An exposed β-strand is awkward to bind: its backbone groups need hydrogen-bond partners in just the right places, and its side chains must be accommodated at the same time. The site considered here, on the HTH-type transcriptional regulator PuuR from Psychrobacter, combined strands and loops in which hydrophobic side chains lay among charged ones. The binder was an antibody Fv, with heavy (HC) and light (LC) chains each numbered sequentially. All structures and effects on binding below are a prediction model's presumably reasonable guesses, not measurements.

Target sequence: MTTFFSDEWKEPKARVVVTPKDLIELSEPSSRVSLKQVYNCSTTKNLGFLIETYQPNSSTEEKIAHEGEEIGTVIEGKVLIRIEETTYLLNEGDSYVIDTIKPHTFINPTDGVTRIVSAHTPTTY

Starting design: VH: EVQLVESGGGLVQPGGSLRLSCAASGFTFSDYYMNWVRQAPGKGLEWVSWINQAGDNTYYADSVKGRFTISRDNAKNSLSLQMNSLRDEDTAVYYCARLGIYWDRSASGVWGQGTTVTVSS VL: DIQMTQSPSSVSASVGDRVTITCRASQGIDNLLAWYQQKPGKAPKFLIYAASSLASGVPSRFSGSGSGTDFTLTISSLQPEDFATYYCLQLKKTPYTFGGGTKVEIK

Co-folded model of the target and the binder:
Amino acid sequence: MTTFFSDEWKEPKARVVVTPKDLIELSEPSSRVSLKQVYNCSTTKNLGFLIETYQPNSSTEEKIAHEGEEIGTVIEGKVLIRIEETTYLLNEGDSYVIDTIKPHTFINPTDGVTRIVSAHTPTTY
Amino acid sequence: EVQLVESGGGLVQPGGSLRLSCAASGFTFSDYYMNWVRQAPGKGLEWVSWINQAGDNTYYADSVKGRFTISRDNAKNSLSLQMNSLRDEDTAVYYCARLGIYWDRSASGVWGQGTTVTVSS
Amino acid sequence: DIQMTQSPSSVSASVGDRVTITCRASQGIDNLLAWYQQKPGKAPKFLIYAASSLASGVPSRFSGSGSGTDFTLTISSLQPEDFATYYCLQLKKTPYTFGGGTKVEIK
Repeated sequence: MTTFFSDEWKEPKARVVVTPKDLIELSEPSSRVSLKQVYNCSTTKNLGFLIETYQPNSSTEEKIAHEGEEIGTVIEGKVLIRIEETTYLLNEGDSYVIDTIKPHTFINPTDGVTRIVSAHTPTTY
Repeated sequence: EVQLVESGGGLVQPGGSLRLSCAASGFTFSDYYMNWVRQAPGKGLEWVSWINQAGDNTYYADSVKGRFTISRDNAKNSLSLQMNSLRDEDTAVYYCARLGIYWDRSASGVWGQGTTVTVSS
Repeated sequence: DIQMTQSPSSVSASVGDRVTITCRASQGIDNLLAWYQQKPGKAPKFLIYAASSLASGVPSRFSGSGSGTDFTLTISSLQPEDFATYYCLQLKKTPYTFGGGTKVEIK
């Protein structure tokens, strides 16, 4: 089959509860930034969700993403978000809304760990 | 020990070119945005250029746009500034710097010692 | 561009004096402001980050305050080694911009 079982062949059923061991790490093993995806194989979802952990003084690579949006909240620590030419400081409990077509980078400016939960659309991870 | 060491300065005529280099050691160079800052004789500090960690995004002061190119080689822990079409007003000490996007409490800031560029006929 | 207006441009002071230097940003920069000290012929030395936090090894007589547009560097009791030029730097938006500098001179 050219679609190789696309509609009739599916991954195991999606779970309502995703535990930490079921998260999918998107970052390379040597990365100081962990991006864990809350994976759901449902084809009706167009929303991605990440649990992000930033080691002290770590940062993501600056990315120019395709059209889309990302929202997130700092649940521990602080983060600097650089969008094009402008830097925004977010404290614990602060949230962001960004247009992901613009170059952006997340930077943990502290000596501690920063944790962020974020959602994005479309699902591109 | 965290160090930045600039080189490549010298005397050049207007319209000429120079390439500055900066060798980094004592920290994970590829984790940091890097900057060039200059200081004309008897004048204040002027930010020149900025490059992201991967080297694929750059920004320049208006006074140098189109003439200067910042680049980096993370495998060699080096930062570079290619300066073309040099003018008298480009005469300055040029510093390689890791500026305060990062709150690095273990260091007093990371600037090199500077390299002098003199543009005169 | 964000313009940084630093004042005064110079100050004459004696050892032991309290010295206050101000920077005003042309638009809000949160606390994304650093202070640097520079002695003649030397690279700038990092003093304060995030408007008010002392860099490692900086004496406690230095303090920074402010947020938004108005910022202050204070030297509570000037020492001989503090005679230098001081610069603020905004890190909110490129082009990053320095204040014009404040030269602290011996009276």

At the start, LC Lys92 and Thr94 in CDR-L3 paired with the backbone of target Thr87 and Glu85. HC Tyr33, HC Trp50 and LC Tyr96 gathered around target Arg82, and HC Trp103 lay against target Leu89 and Pro109. Each step edited the best design so far, called the template.

In the presence of LC N31E, the first edit, predicted binding appeared enhanced. This CDR-L1 position only grazed target Leu89, whether as asparagine or as glutamate, so its own contacts did not explain the gain. Elsewhere, HC Tyr102 reached target Asn57 and HC Trp103 reached target Thr110, while the losses included a hydrogen bond from HC Asn52 to target Glu62. The variant became the template.

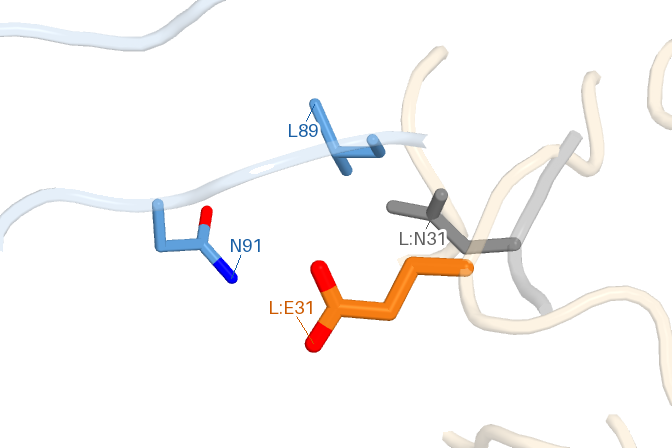
LC N31E, with the old side chain in gray, the new one in orange, and target Leu89 and Asn91 in blue. Each close-up shows one of several predicted models, with close polar atoms joined by dashes; the text follows the consensus of the predictions, so the two can differ.

Binding was next assessed for LC K92L/K93P, and the variant was predicted to bind far less strongly than the template. LC Lys92 had hydrogen-bonded to the backbone of target Thr87 through both its main chain and its side chain, and LC Lys93 had rested on target Glu85. The variant could not be placed reliably and was dropped. Leucine has no side-chain donor and proline restricts the backbone, so either might have upset the pairing. Removing positive charge beside target Glu85 may also have hurt.

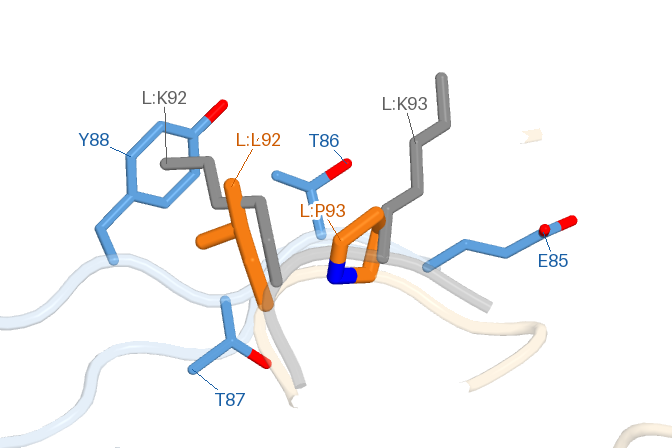
LC K92L/K93P laid onto the template's pose, with target Glu85, Thr86, Thr87 and Tyr88.

From what the model said, HC R105K/LC D30Q likely enhanced binding. LC Asp30 had made no lasting contact, whereas glutamine lay against target Leu89 and hydrogen-bonded to its backbone. Glutamine reaches farther than aspartate and can donate a hydrogen bond as well as accept one. In CDR-H3, HC Lys105 only brushed target Asp111, where arginine had packed, and a salt bridge between HC Asp31 and target Arg32 disappeared. The glutamine offered a plausible explanation, but neither edit was tried alone. Both were carried forward.

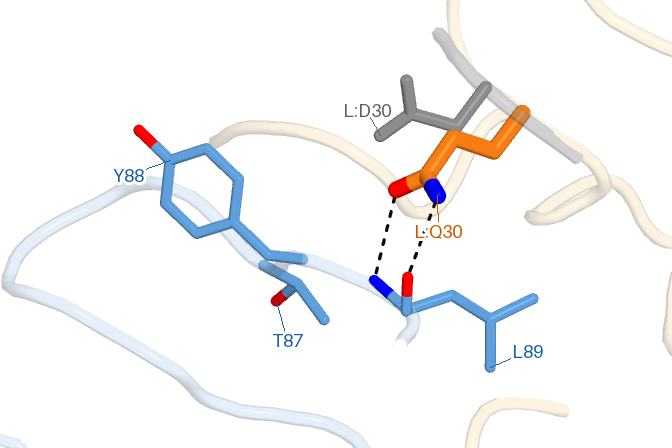
LC D30Q beside target Thr87, Tyr88 and Leu89.

With HC W103N present, modelled binding appeared greatly diminished. The tryptophan had covered target Leu89, Pro109 and Thr110 while its backbone bonded to that of Pro109. Asparagine merely skimmed target Lys78, and the antibody adopted a different pose. A small polar amide presumably could not replace a broad ring on this largely nonpolar patch, and the template kept its tryptophan.

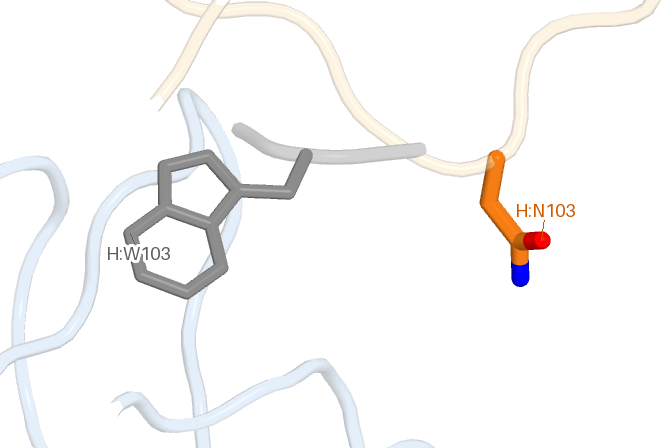
HC W103N, with the template laid onto the variant's pose and no target residue near enough to draw.

When LC E31V was assessed, the variant was expected to bind much more weakly than the template, where LC Glu31 had by now settled against target Leu89. Valine gave no dependable pose and was not kept. A neighbouring leucine evidently did not make this a place for just any hydrophobic residue. Valine's short, branched shape or the loss of charge may have mattered, but the contacts could not say.

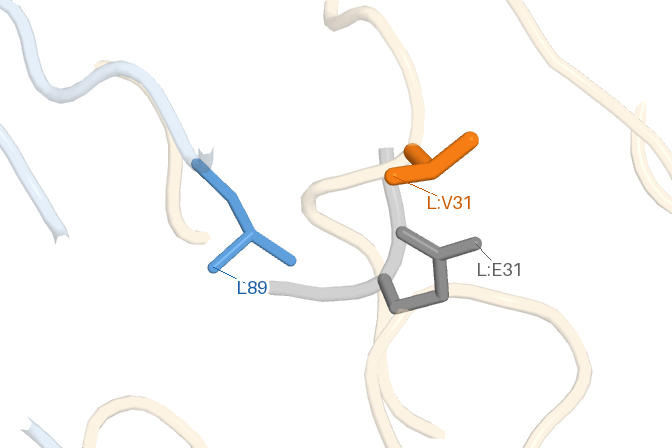
LC E31V beside target Leu89.

According to the model, HC D104H/LC Q30F likely weakened binding severely. HC Asp104 had leaned on target Asn57, and LC Gln30 had held the backbone of target Leu89. Phenylalanine cannot make that side-chain hydrogen bond, and histidine brought a bulkier ring into CDR-H3. With no trustworthy placement for the variant, the blame could not be divided, and both edits were discarded.

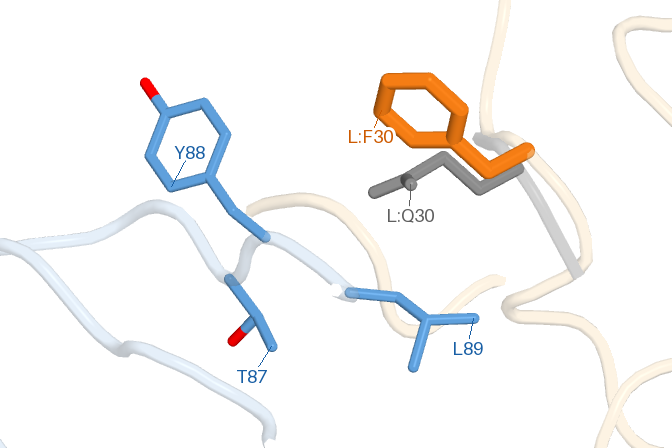
LC Q30F laid onto the template's pose, with target Thr87, Tyr88 and Leu89.

In the presence of LC Q30R/L91H, computed binding appeared sharply reduced. The pair replaced the glutamine bonded to target Leu89 and a CDR-L3 leucine that had only just reached target Thr87, and it left the pose uncertain. Arginine can donate hydrogen bonds, but its length and charge may not have suited the spot. Alternatively, histidine may have disturbed the packing that supported CDR-L3. The template stood.

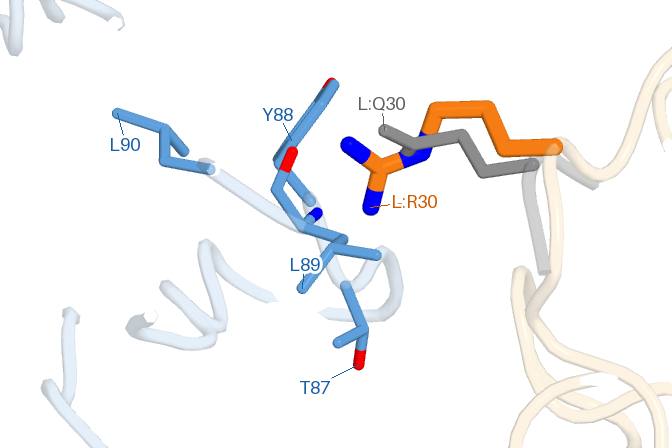
LC Q30R laid onto the template's pose, with target Thr87, Tyr88, Leu89 and Leu90.

The next variant assessed, HC K105E/LC Q30D, was predicted to bind far less strongly than the template. Returning LC position 30 to aspartate gave up both the hydrogen bond and the packing at target Leu89. Meanwhile HC Glu105 put a negative charge close to target Asp111, where lysine had made glancing contact, and HC Tyr33 came away from target Arg82. Lost bonding and charge repulsion were both reasonable suspects, and neither edit was retained.

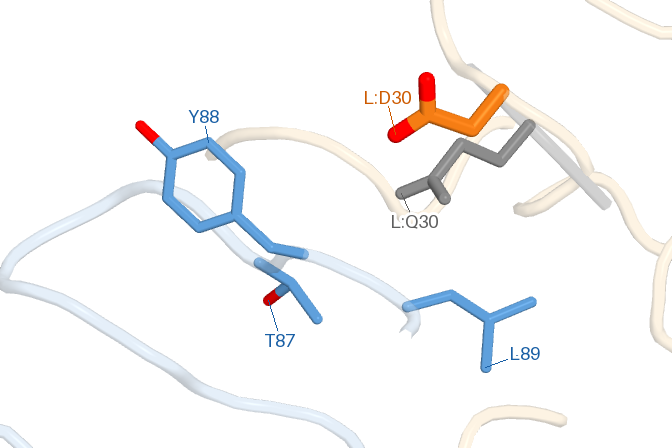
LC Q30D beside target Thr87, Tyr88 and Leu89.

The model indicated that HC W103A/LC L91V likely diminished binding greatly. Alanine removed the ring that had spanned target Leu89, Pro109 and Thr110, while valine shortened a side chain at the fringe of target Thr87. No convincing pose emerged, and the pair was set aside. The result agreed with that of HC W103N, although the LC edit could have contributed.

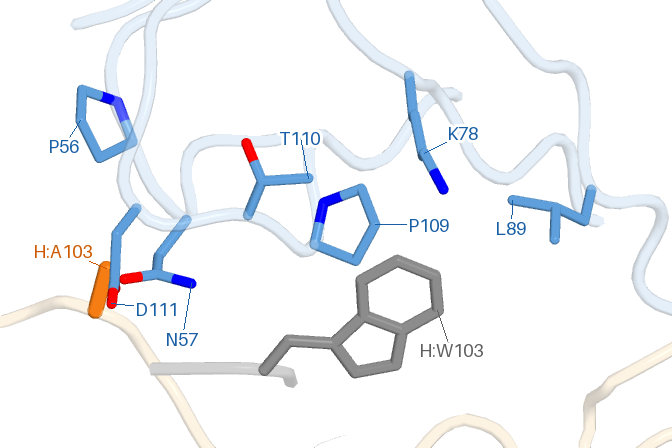
HC W103A laid onto the template's pose, with target residues including Lys78, Leu89, Pro109 and Thr110.

With HC W103F/LC E31N in place, predicted binding appeared much weaker. Phenylalanine preserved the packing on target Leu89 and Pro109 and the backbone bond to Pro109, and it exchanged contact with target Thr110 for Lys78. However, the pose shifted, HC Tyr102 left target Ile107, and LC Asn31 scarcely reached the target leucine on which glutamate had rested. Keeping an aromatic ring and most of its contacts was not enough in this combination, so the template was unchanged.

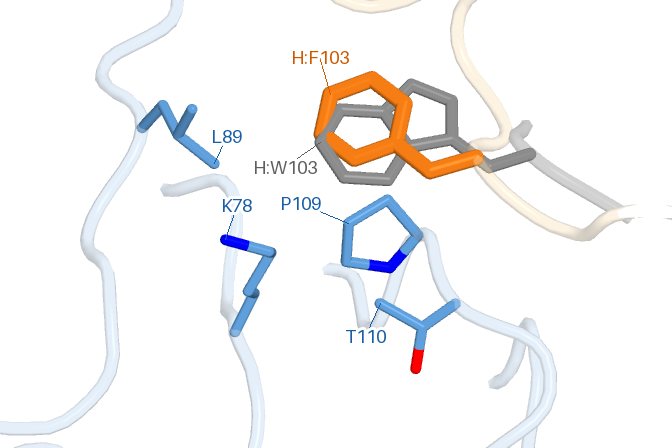
HC W103F among target Lys78, Leu89, Pro109 and Thr110.

Binding was then assessed for HC Y33W/D104N, and this variant was computed to bind more strongly than the template. In CDR-H1, the larger ring of Trp33 maintained tyrosine's contact with target Arg82 and extended to target Ile107. Where HC Asp104 had simply rested on target Asn57, asparagine hydrogen-bonded to it and to the backbone of target Pro109 and Thr110, and packed against Thr110 and Asp111. The salt bridge from HC Asp31 to target Arg32 also returned, and HC Tyr102 moved from target Ile107 to Pro109. Both edits entered the template.

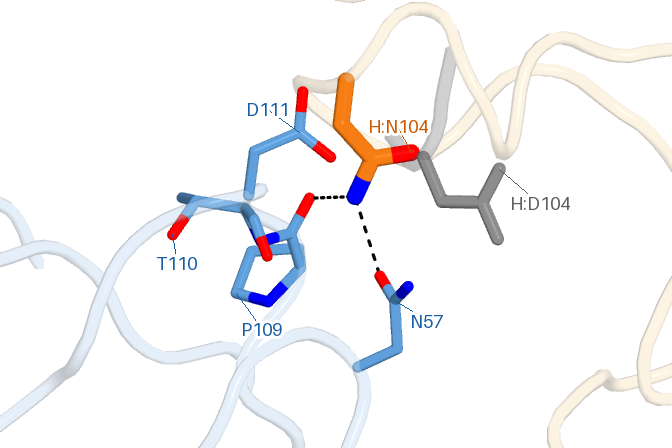
HC D104N among target Asn57, Pro109, Thr110 and Asp111.

From what the model said, the reversal HC N104D likely diminished binding. Aspartate lost the amide's hydrogen bonds and made only faint contact with target Asn57 and Pro109. Because HC Trp33 stayed in place, this step isolated the value of asparagine, which was kept. The two residues are nearly the same size, so the likely difference was chemical: an amide can donate to backbone carbonyls, whereas a carboxylate cannot and may be repelled by target Asp111.

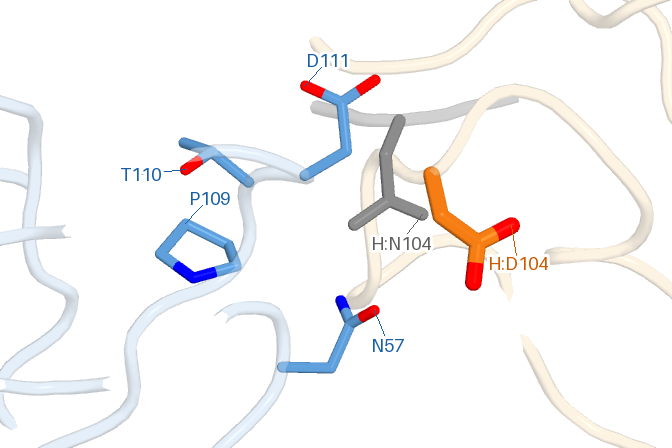
HC N104D among target Asn57, Pro109, Thr110 and Asp111.

In the presence of HC Y59V/LC L32N, modelled binding appeared greatly diminished. HC Tyr59 in CDR-H2 had lain across target Arg82, Glu84 and Glu85 and hydrogen-bonded to the backbone of both glutamates, while LC Leu32 had sat against target Thr87. Valine lacks tyrosine's reach and hydroxyl, and asparagine is polar where leucine is greasy. Either loss could explain why the variant found no reliable pose, and it was dropped.

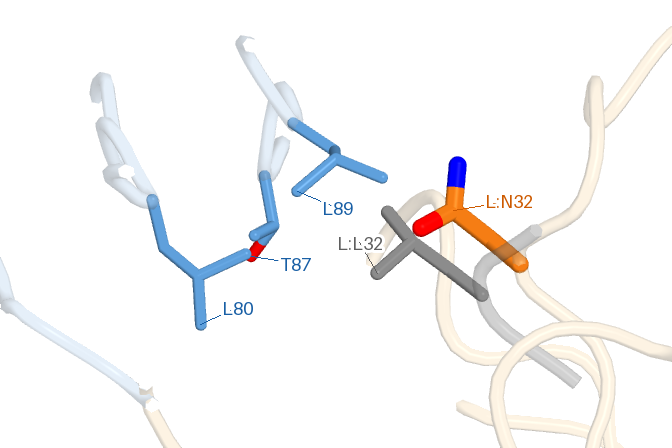
LC L32N laid onto the template's pose, with target Leu80, Thr87 and Leu89.

Assessed as a single edit, LC L32Y was predicted to give far weaker binding than the template. Leucine's contact with target Thr87 gave way to an uncertain placement of the whole antibody. The space against this strand may have been too tight for a long, rigid ring with a polar tip, and leucine stayed.

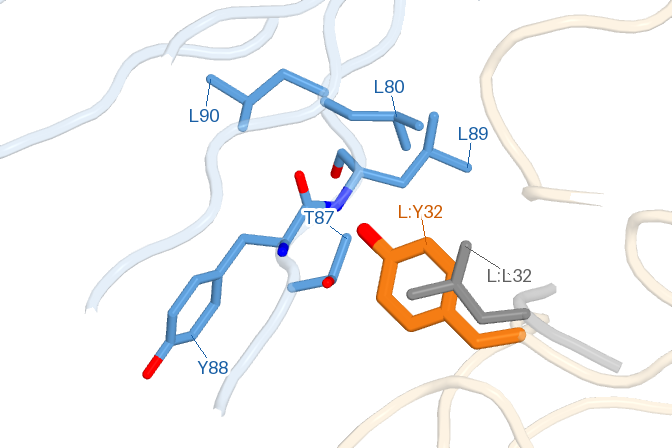
LC L32Y laid onto the template's pose, with target Leu80, Thr87, Tyr88, Leu89 and Leu90.

By the model's account, HC Y32W/W50Y likely reduced binding. HC Tyr50 kept tryptophan's packing on target Arg82 and added a hydrogen bond to it. HC Trp32, however, lost tyrosine's hydrogen bond to target Asn57 and hardly touched that residue. HC Asn52 also lost its bond to target Glu62, and HC Tyr59 and Tyr102 lost packing on target Arg82 and Pro109, respectively. The new bond apparently did not repay these losses, and the pair was not adopted.

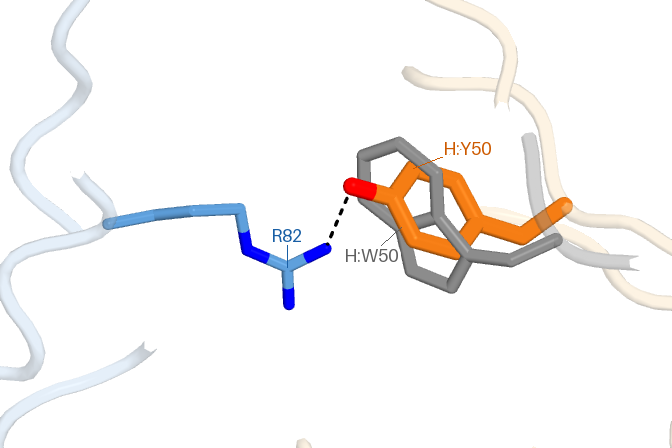
HC W50Y beside target Arg82.

The best design overall carried HC Y33W/D104N/R105K and LC D30Q/N31E. It was predicted to bind far better than the starting design, through a confidently modelled interface.

Final design: VH: EVQLVESGGGLVQPGGSLRLSCAASGFTFSDYWMNWVRQAPGKGLEWVSWINQAGDNTYYADSVKGRFTISRDNAKNSLSLQMNSLRDEDTAVYYCARLGIYWNKSASGVWGQGTTVTVSS VL: DIQMTQSPSSVSASVGDRVTITCRASQGIQELLAWYQQKPGKAPKFLIYAASSLASGVPSRFSGSGSGTDFTLTISSLQPEDFATYYCLQLKKTPYTFGGGTKVEIK

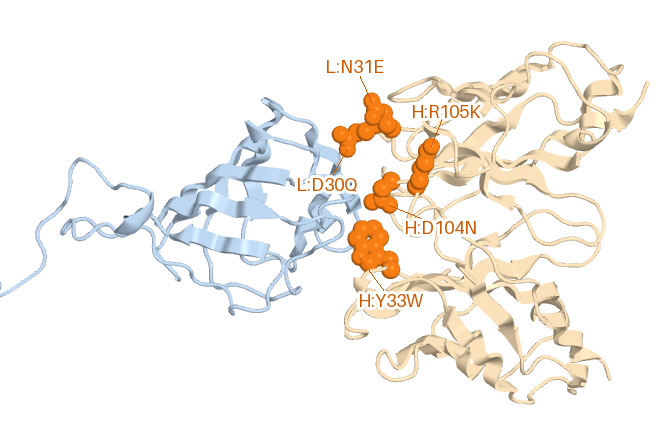
The whole final complex, with the target in pale blue, the binder in pale orange and the side chains that differ from the start as orange spheres.

Taken together, the predictions favored a binder that satisfied the target's exposed backbone while covering the nonpolar surface beside it. The clearest preferences, each tested by a single edit, were for a broad tryptophan at HC 103 over target Leu89 and Pro109, a neutral amide at HC 104 for the backbone of target Pro109 and Thr110, and leucine at LC 32 against target Thr87. Glutamate was also preferred to asparagine or valine at LC 31, for less evident reasons.

With the weaker evidence of paired edits, the predictions favored glutamine at LC 30 for the backbone of target Leu89, lysines at LC 92 and 93 along target Glu85 to Thr87, and aromatic HC Trp33, Trp50 and Tyr59 around target Arg82. They argued against shrinking HC 103 or putting tyrosine at LC 32, and more tentatively against proline at LC 93. They also disfavored acidic side chains at HC 104, and probably HC 105, where the binder faced target Asp111.